Side-chain changes in a minibinder against a DUF6310 domain

The target is a DUF6310 domain-containing protein from Cystobacterineae: MQRETNPAPERSGSTRGPSAPLATEHRRPECDPVPVPHRGGDDAHNQCADRFPPNRYPGKDVLVHGKRIDALHVGKRVLWEIKTDPFDTYSDFLQEQVAGNQVEELQSERTTATACGYDFVVGVSSAAHQAVLLALEPNLGLVVTGCKR

The starting binder has 70 residues: QSSLERFLDPLYEHGRRVLAEGNPAKIRATLIDFYRARGYAAHSRQPVSEEHRREFERLVGALRERLAAA

Predicted complex (target, then binder):
């Protein structure tokens, strides 16, 4: 595999044109993960977000290009969003409303994550939650964590 | 209008419809939905207008009152 280095000077002596892009092409400071304390989750949510991936920055969310994501996977470029909603206890009506709202937010987060070179995974507490979200958006990367409130 | 407010609007319309119908079983089920939605909203990072907050509490109150009268 050949790699292109740069950004060299515009008229760099890069003789091979073969890209060596992977190490340097994603040098966008806005995509650097910035650890920030967990916000908006209770203890059960935050413990799940720290343990299940596992989280590179225990106790912390990460900011990536202005998006607050629950966890960055240890040793991997994978961003995790953790949902601990007791979805399987909801009425059909509430499941539809919650899942529709969640898909909108998750799609926005996934778009940002992938634009910054991360994979994006959503962890949910139950198979029912996974099934409804996948029915709405088949391209979401979803896993069942089993984390309970 | 935030994403959470867009989630709440259909819930409020549903609550108003159930109150108009007056079916006690639907009133009970809808009140449970409102309590579940409160829990969901508490973990949201989205803003909610004072108008949406007041309407939530008004509908919960109306649902509770109708159920207690049954």
């Amino acid at each position: 595999m050949q790699r292109e280095t740069n950004p060299a000077p515009e008229r760099s002596g890069s003789t091979r044109g073969p890209s060596a892009p992977l190490a340097t092409e994603h040098r966008r400071p806005e995509c650097d993960p910035v650890p920030v304390p967990h916000r908006g989750g209770d203890d059960a949510h935050n413990q799940c977000a720290d343990r299940f991936p596992p989280n590179r920055y225990p106790g912390k969310d990460v900011l990536v290009h202005g998006k607050r994501i629950d966890a960055l996977h240890v040793g991997k470029r994978v961003l995790w969003e953790i949902k601990t909603d007791p979805f399987d206890t909801y009425s059909d009506f509430l499941q539809e409303q919650v899942a529709g709202n969640q898909v909108e937010e998750l799609q926005s987060e996934r778009t940002t994550a992938t634009a910054c070179g991360y994979d994006f995974v959503v962890g949910v507490s139950s198979a029912a939650h996974q099934a409804v979200l996948l029915a709405l958006e088949p391209n979401l990367g979803l896993v069942v964590t089993g984390c309970k409130r | 209008q935030s994403s959470l407010e867009r989630f709440l609007d259909p819930l409020y319309e549903h609550g108003r419809r159930v109150l108009a119908e007056g079916n006690p079983a639907k009133i009970r089920a809808t009140l449970i939905d409102f309590y579940r939605a409160r829990g969901y909203a508490a973990h949201s990072r989205q803003p909610v207008s004072e108008e949406h907050r007041r309407e939530f509490e008004r509908l919960v109150g109306a649902l509770r009152e109708r159920l207690a009268a049954a």

The site centres on a helical stretch of the target, where nonpolar F93, L94 and V98 lie among polar Q97, N101, Q102 and E104. The binder's first helix lines this stretch with S3, R6, F7, P10 and H14. Its second helix brings D33, R36 and Y40 to the surface running from target Y90 to Q102, while binder H43 and R45 reach neighbouring loops.

All structures and outcomes here come from computer prediction, with no laboratory measurement behind them. Each candidate is made from the running best, initially the starting binder, and compared with it. Mutated positions always belong to the binder.

1. The first candidate combines R to K at position 6, R to V at position 36 and A to M at position 37. Predicted affinity falls sharply. Binder R6 forms a salt bridge with target E104, which the shorter lysine only grazes. In the second helix, valine keeps the packing against target Y90 and L94, and methionine adds packing on L94. The lost salt bridge is a plausible cause, but the mutations cannot be judged separately.

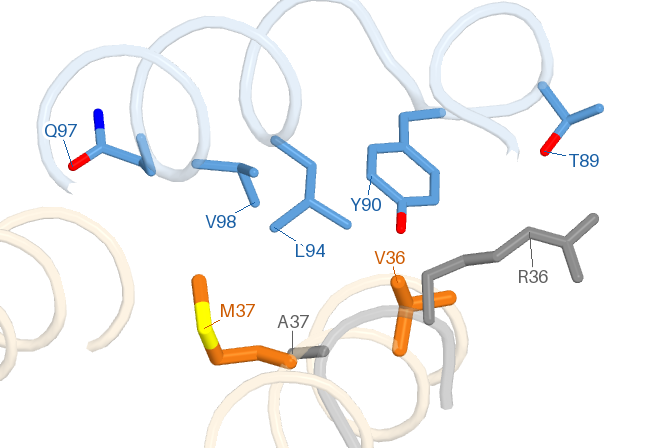
R to V at position 36 and A to M at position 37 near target Y90 and L94, with old side chains gray, new ones orange and target residues blue. Only one of the repeated predictions is pictured each time, with dashes for its possible hydrogen bonds; the text counts only contacts that most of the models share.

2. Changing Y to F at position 40, in the second helix, is expected to reduce affinity greatly. Both rings rest against target V98, N101 and Q102, but phenylalanine lacks the hydroxyl and loses the hydrogen bond to N101. Since the packing partners stay the same, that bond appears to be important.

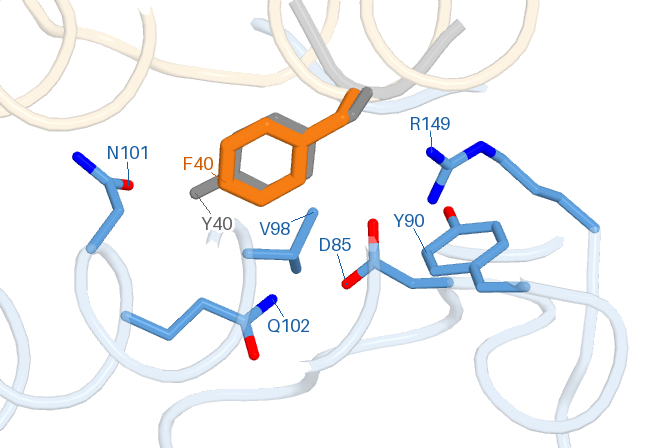
Y to F at position 40, with target V98, N101 and Q102.

3. With R to Q at position 6, R to V at position 36 and H to E at position 43, the candidate is much less likely to bind, by the model. The original residues supply a salt bridge to target E104, packing on Y90 and L94, and a hydrogen bond to R149, respectively. The new complex cannot be placed reliably, so the contacts do not reveal which mutation is responsible.

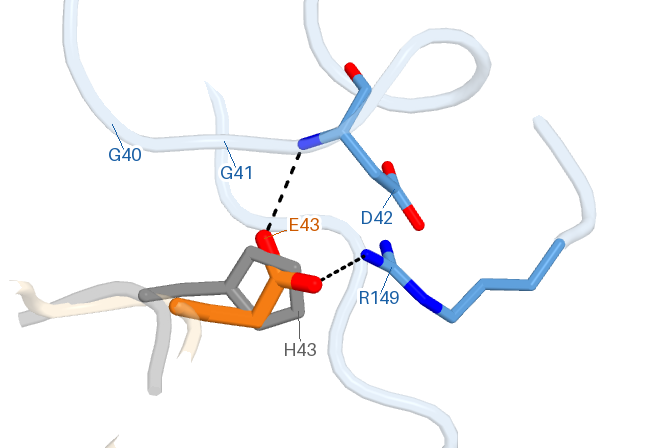
H to E at position 43, near target G41, D42 and R149.

4. This candidate carries R to Q at position 36 alone, and it is a far better predicted binder. Arginine lies against target Y90 and L94, whereas glutamine keeps the Y90 contact and forms a hydrogen bond with T89. A shorter, neutral amide seems to suit this partly polar spot better than a long, charged side chain. The candidate becomes the running best.

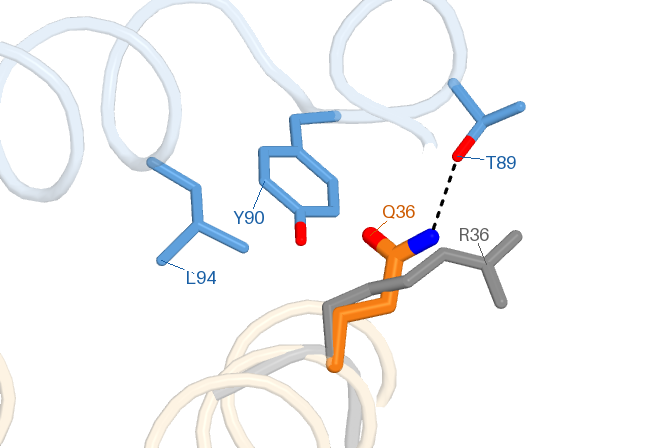
R to Q at position 36, with target T89, Y90 and L94.

5. Replacing Q with G at position 36 makes predicted affinity fall steeply. Without a side chain, the position loses its hydrogen bond to target T89 and merely brushes Y90 and L94. Glycine also tends to destabilize helices. The advantage of glutamine therefore probably goes beyond removing arginine's bulk and charge, and Q36 stays.

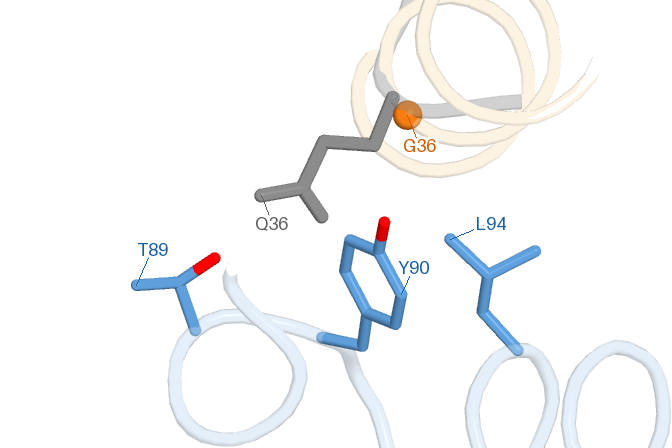
Q to G at position 36, beside target T89, Y90 and L94.

6. The first helix receives L to F at position 4, F to T at position 7 and H to M at position 14. The result is a much poorer predicted binder. Position 4 still has only a glancing contact with target N101, and position 14 still rests on F93. The clearest difference is at position 7, where phenylalanine covers target L94, Q97, V98 and N101, but threonine reaches only Q97 and N101. Losing the nonpolar partners may explain the outcome, though the other mutations could contribute.

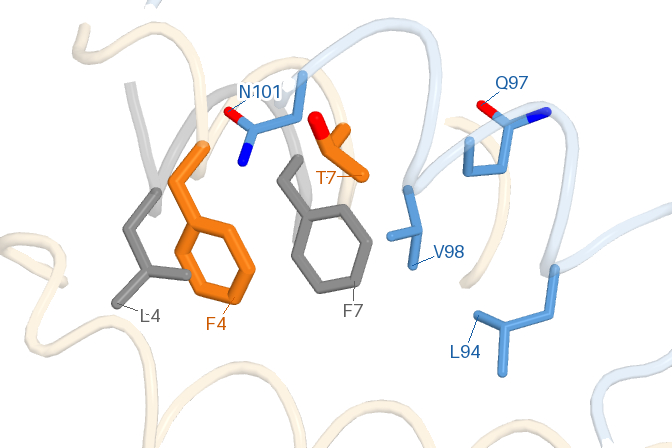
F to T at position 7 and L to F at position 4, facing target L94, V98 and N101.

7. On its own, F to I at position 7 is expected to reduce affinity substantially. Isoleucine retains target Q97, V98 and N101 but misses L94. Binder L11 gains contact with target F93, while binder Y40 loses its hydrogen bond to N101. Isoleucine, like threonine, branches close to the backbone, and that shape may disturb how the helices sit on the target.

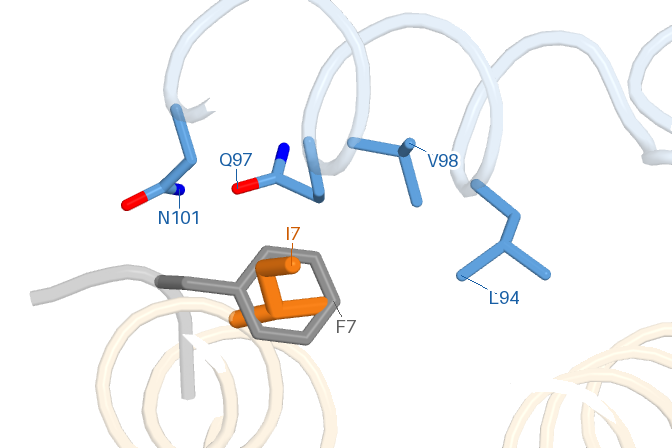
F to I at position 7, against target L94, Q97, V98 and N101.

8. With F to Y at position 7, predicted affinity is essentially unchanged. Tyrosine gives up target L94 and V98, packs along Q97, G100 and N101, and forms a hydrogen bond to the G100 backbone. Binder S3 also gains a hydrogen bond to target E104. These gains seem to offset the losses, suggesting that position 7 need not touch L94. The running best keeps F7.

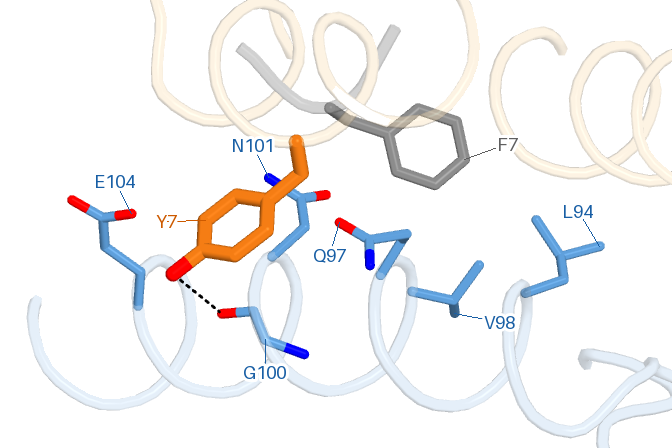
F to Y at position 7, with target Q97, G100 and N101.

9. The next candidate has S to A at position 3, D to N at position 33 and H to F at position 43. By the model, it is far less likely to bind. In the running best, binder S3 and D33 form hydrogen bonds with target N101 and S91, respectively, and binder H43 now lies against target G41. Altering those polar groups could be costly, but the predicted arrangement is too uncertain to assign a cause.

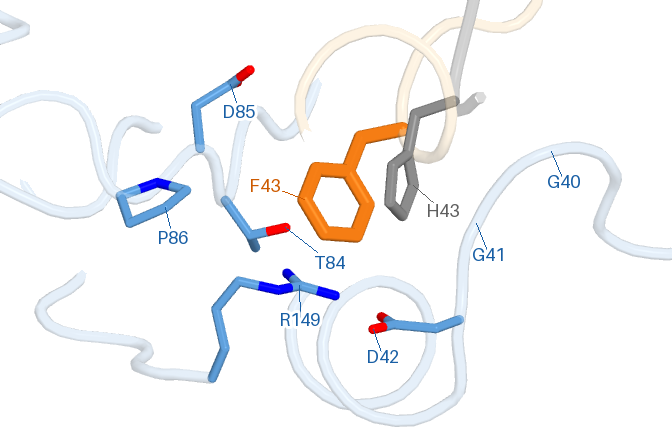
H to F at position 43, near target G40, G41 and R149.

10. Together, F to M at position 7, P to V at position 10 and H to G at position 43 are expected to enhance affinity. Flexible methionine fits against target Q97, V98 and N101, leaving L94. Valine packs on target F93 and Q97, which proline only skims in the running best, and it restores a backbone NH that may steady the first helix. Glycine gives up the contact with target G41, while binder S3 gains a hydrogen bond and packing with target E104. No single mutation can be credited, and all three enter the new running best.

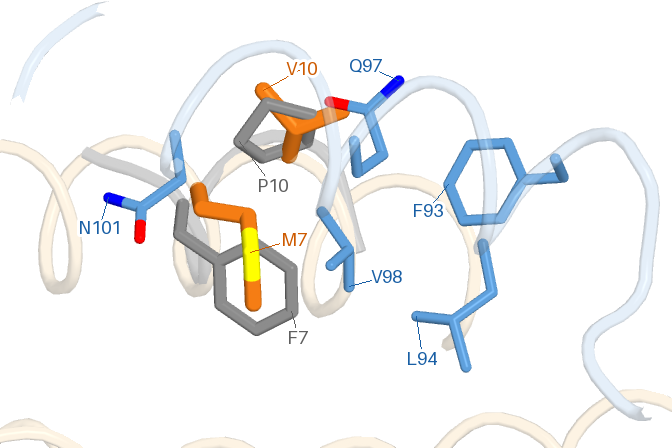
F to M at position 7 and P to V at position 10, along target F93, Q97, V98 and N101.

11. Changing D to L at position 33 gives a poorer predicted binder. In the second helix, aspartate accepts a hydrogen bond from target S91, and leucine exchanges it for packing on F93 and L94. Binder Q36 also picks up contacts with target L94 and the T89 backbone. These additions apparently do not repay the lost polar interaction, so D33 stays.

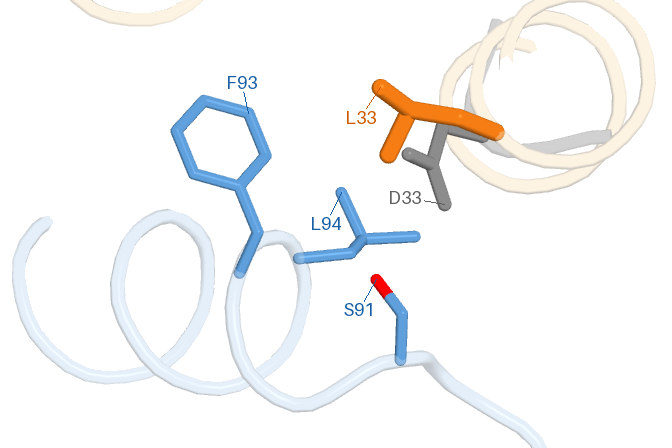
D to L at position 33, beside target S91, F93 and L94.

12. With L to A at position 4, predicted affinity falls. Either residue makes only marginal contact with target N101, so direct contacts explain little. Binder S3 does lose its packing on target E104, hinting that leucine helps position the start of the first helix.

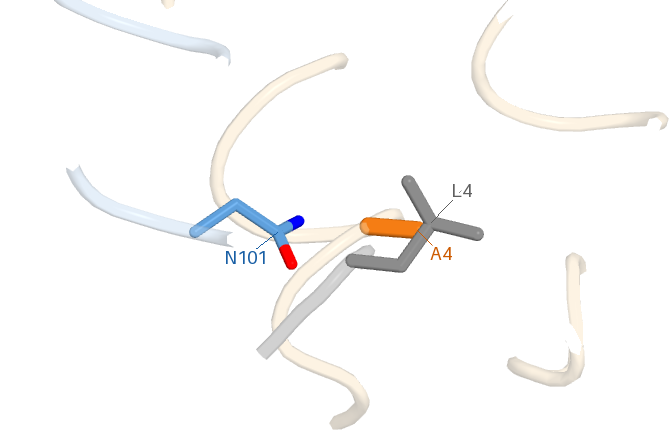
L to A at position 4, near target N101.

13. The mutation Y to L at position 40 is expected to reduce affinity severely. In the running best, tyrosine spans target D85, V98, N101 and Q102 and forms a hydrogen bond with N101. Leucine retains only V98. A nonpolar side chain with neither the reach nor the hydroxyl appears inadequate here.

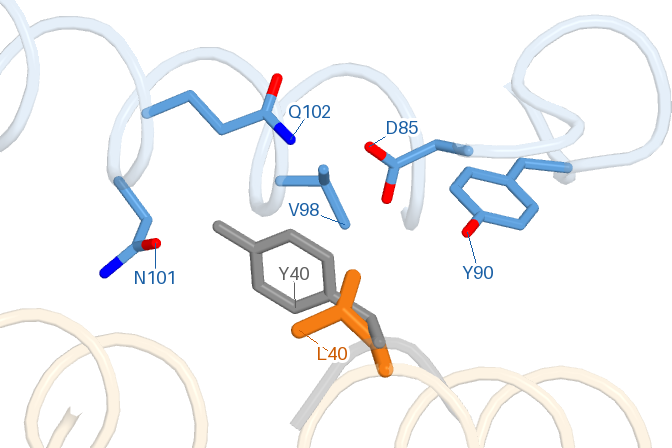
Y to L at position 40, among target D85, V98, N101 and Q102.

14. A candidate with Y to Q at position 40 is a far poorer predicted binder. Glutamine forms hydrogen bonds with target D85 and Y90 and packs on Y90 and V98, but it loses N101 and Q102. Binder S3 also loses its bond to target E104. Phenylalanine, leucine and glutamine all lack tyrosine's hydrogen bond to N101, suggesting that the particular partner matters more than polarity alone.

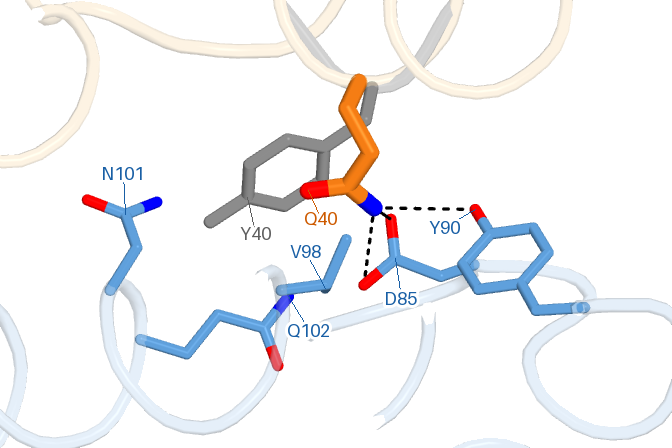
Y to Q at position 40, with target D85, Y90, V98 and N101.

15. Combining L to R at position 4, R to Q at position 6 and S to L at position 44 makes binding less likely, by the model. The new R4 forms a salt bridge with target E105 and a backbone hydrogen bond with N101, and the loop residue L44 settles on target G40, which serine hardly touches. However, Q6 has no stable contact to replace the E104 salt bridge. Binder S3 loses its backbone bond to target N101, and binder Y40 trades its N101 bond for one to D85. The losses seem to outweigh the gains, although no mutation is isolated.

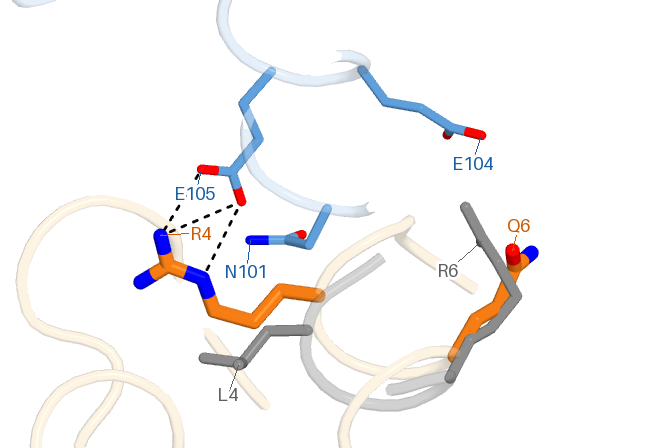
L to R at position 4 and R to Q at position 6, near target N101, E104 and E105.

16. With R to L at position 45, in a binder loop, predicted affinity stays about level. Arginine forms salt bridges with target D61, D70 and E81 and hydrogen bonds to the backbone of R39 and R68, while leucine simply packs on R39. The cost of shedding water and the nearby positive charge of target R68 may cancel much of arginine's apparent advantage. The running best keeps R45.

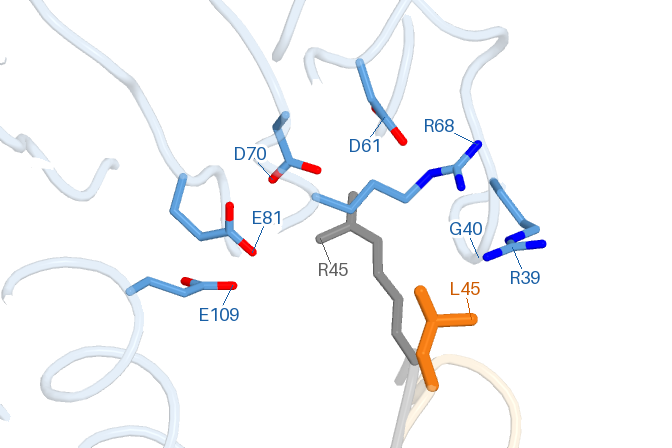
R to L at position 45, among target R39, D61, R68, D70 and E81.

The best design overall is candidate 10: QSSLERMLDVLYEHGRRVLAEGNPAKIRATLIDFYQARGYAAGSRQPVSEEHRREFERLVGALRERLAAA

It carries F to M at position 7, P to V at position 10, R to Q at position 36 and H to G at position 43. It is a far better predicted binder than the starting design, and its interface is modelled with confidence.

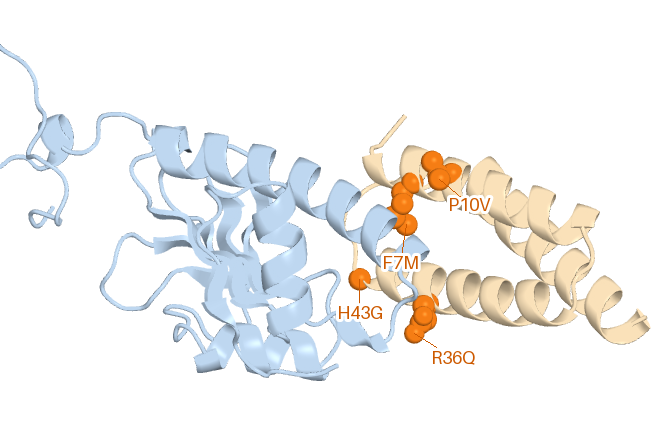
The final complex, with the target pale blue, the binder pale orange and side chains that differ from the start as orange spheres.

For this target, the predictions favor well-placed hydrogen bonds around a modest nonpolar patch. In the second helix, they favor tyrosine at position 40 to cover target V98 and bond to N101, glutamine at position 36 for T89 and Y90, and aspartate at position 33 for S91. In the first helix, position 7 accommodates an aromatic ring or, in combination with V10 and G43, methionine, with binder V10 resting on target F93 and Q97. Leucine is preferred to alanine at position 4. Binder S3 and R6 engage target N101 and E104 and seem worth keeping, though neither is tested alone, while position 45 tolerates arginine or leucine.

The predictions argue against losing the tyrosine at position 40, placing glycine at position 36, using side chains branched near the backbone at position 7, or trading the polar contact at position 33 for extra nonpolar packing.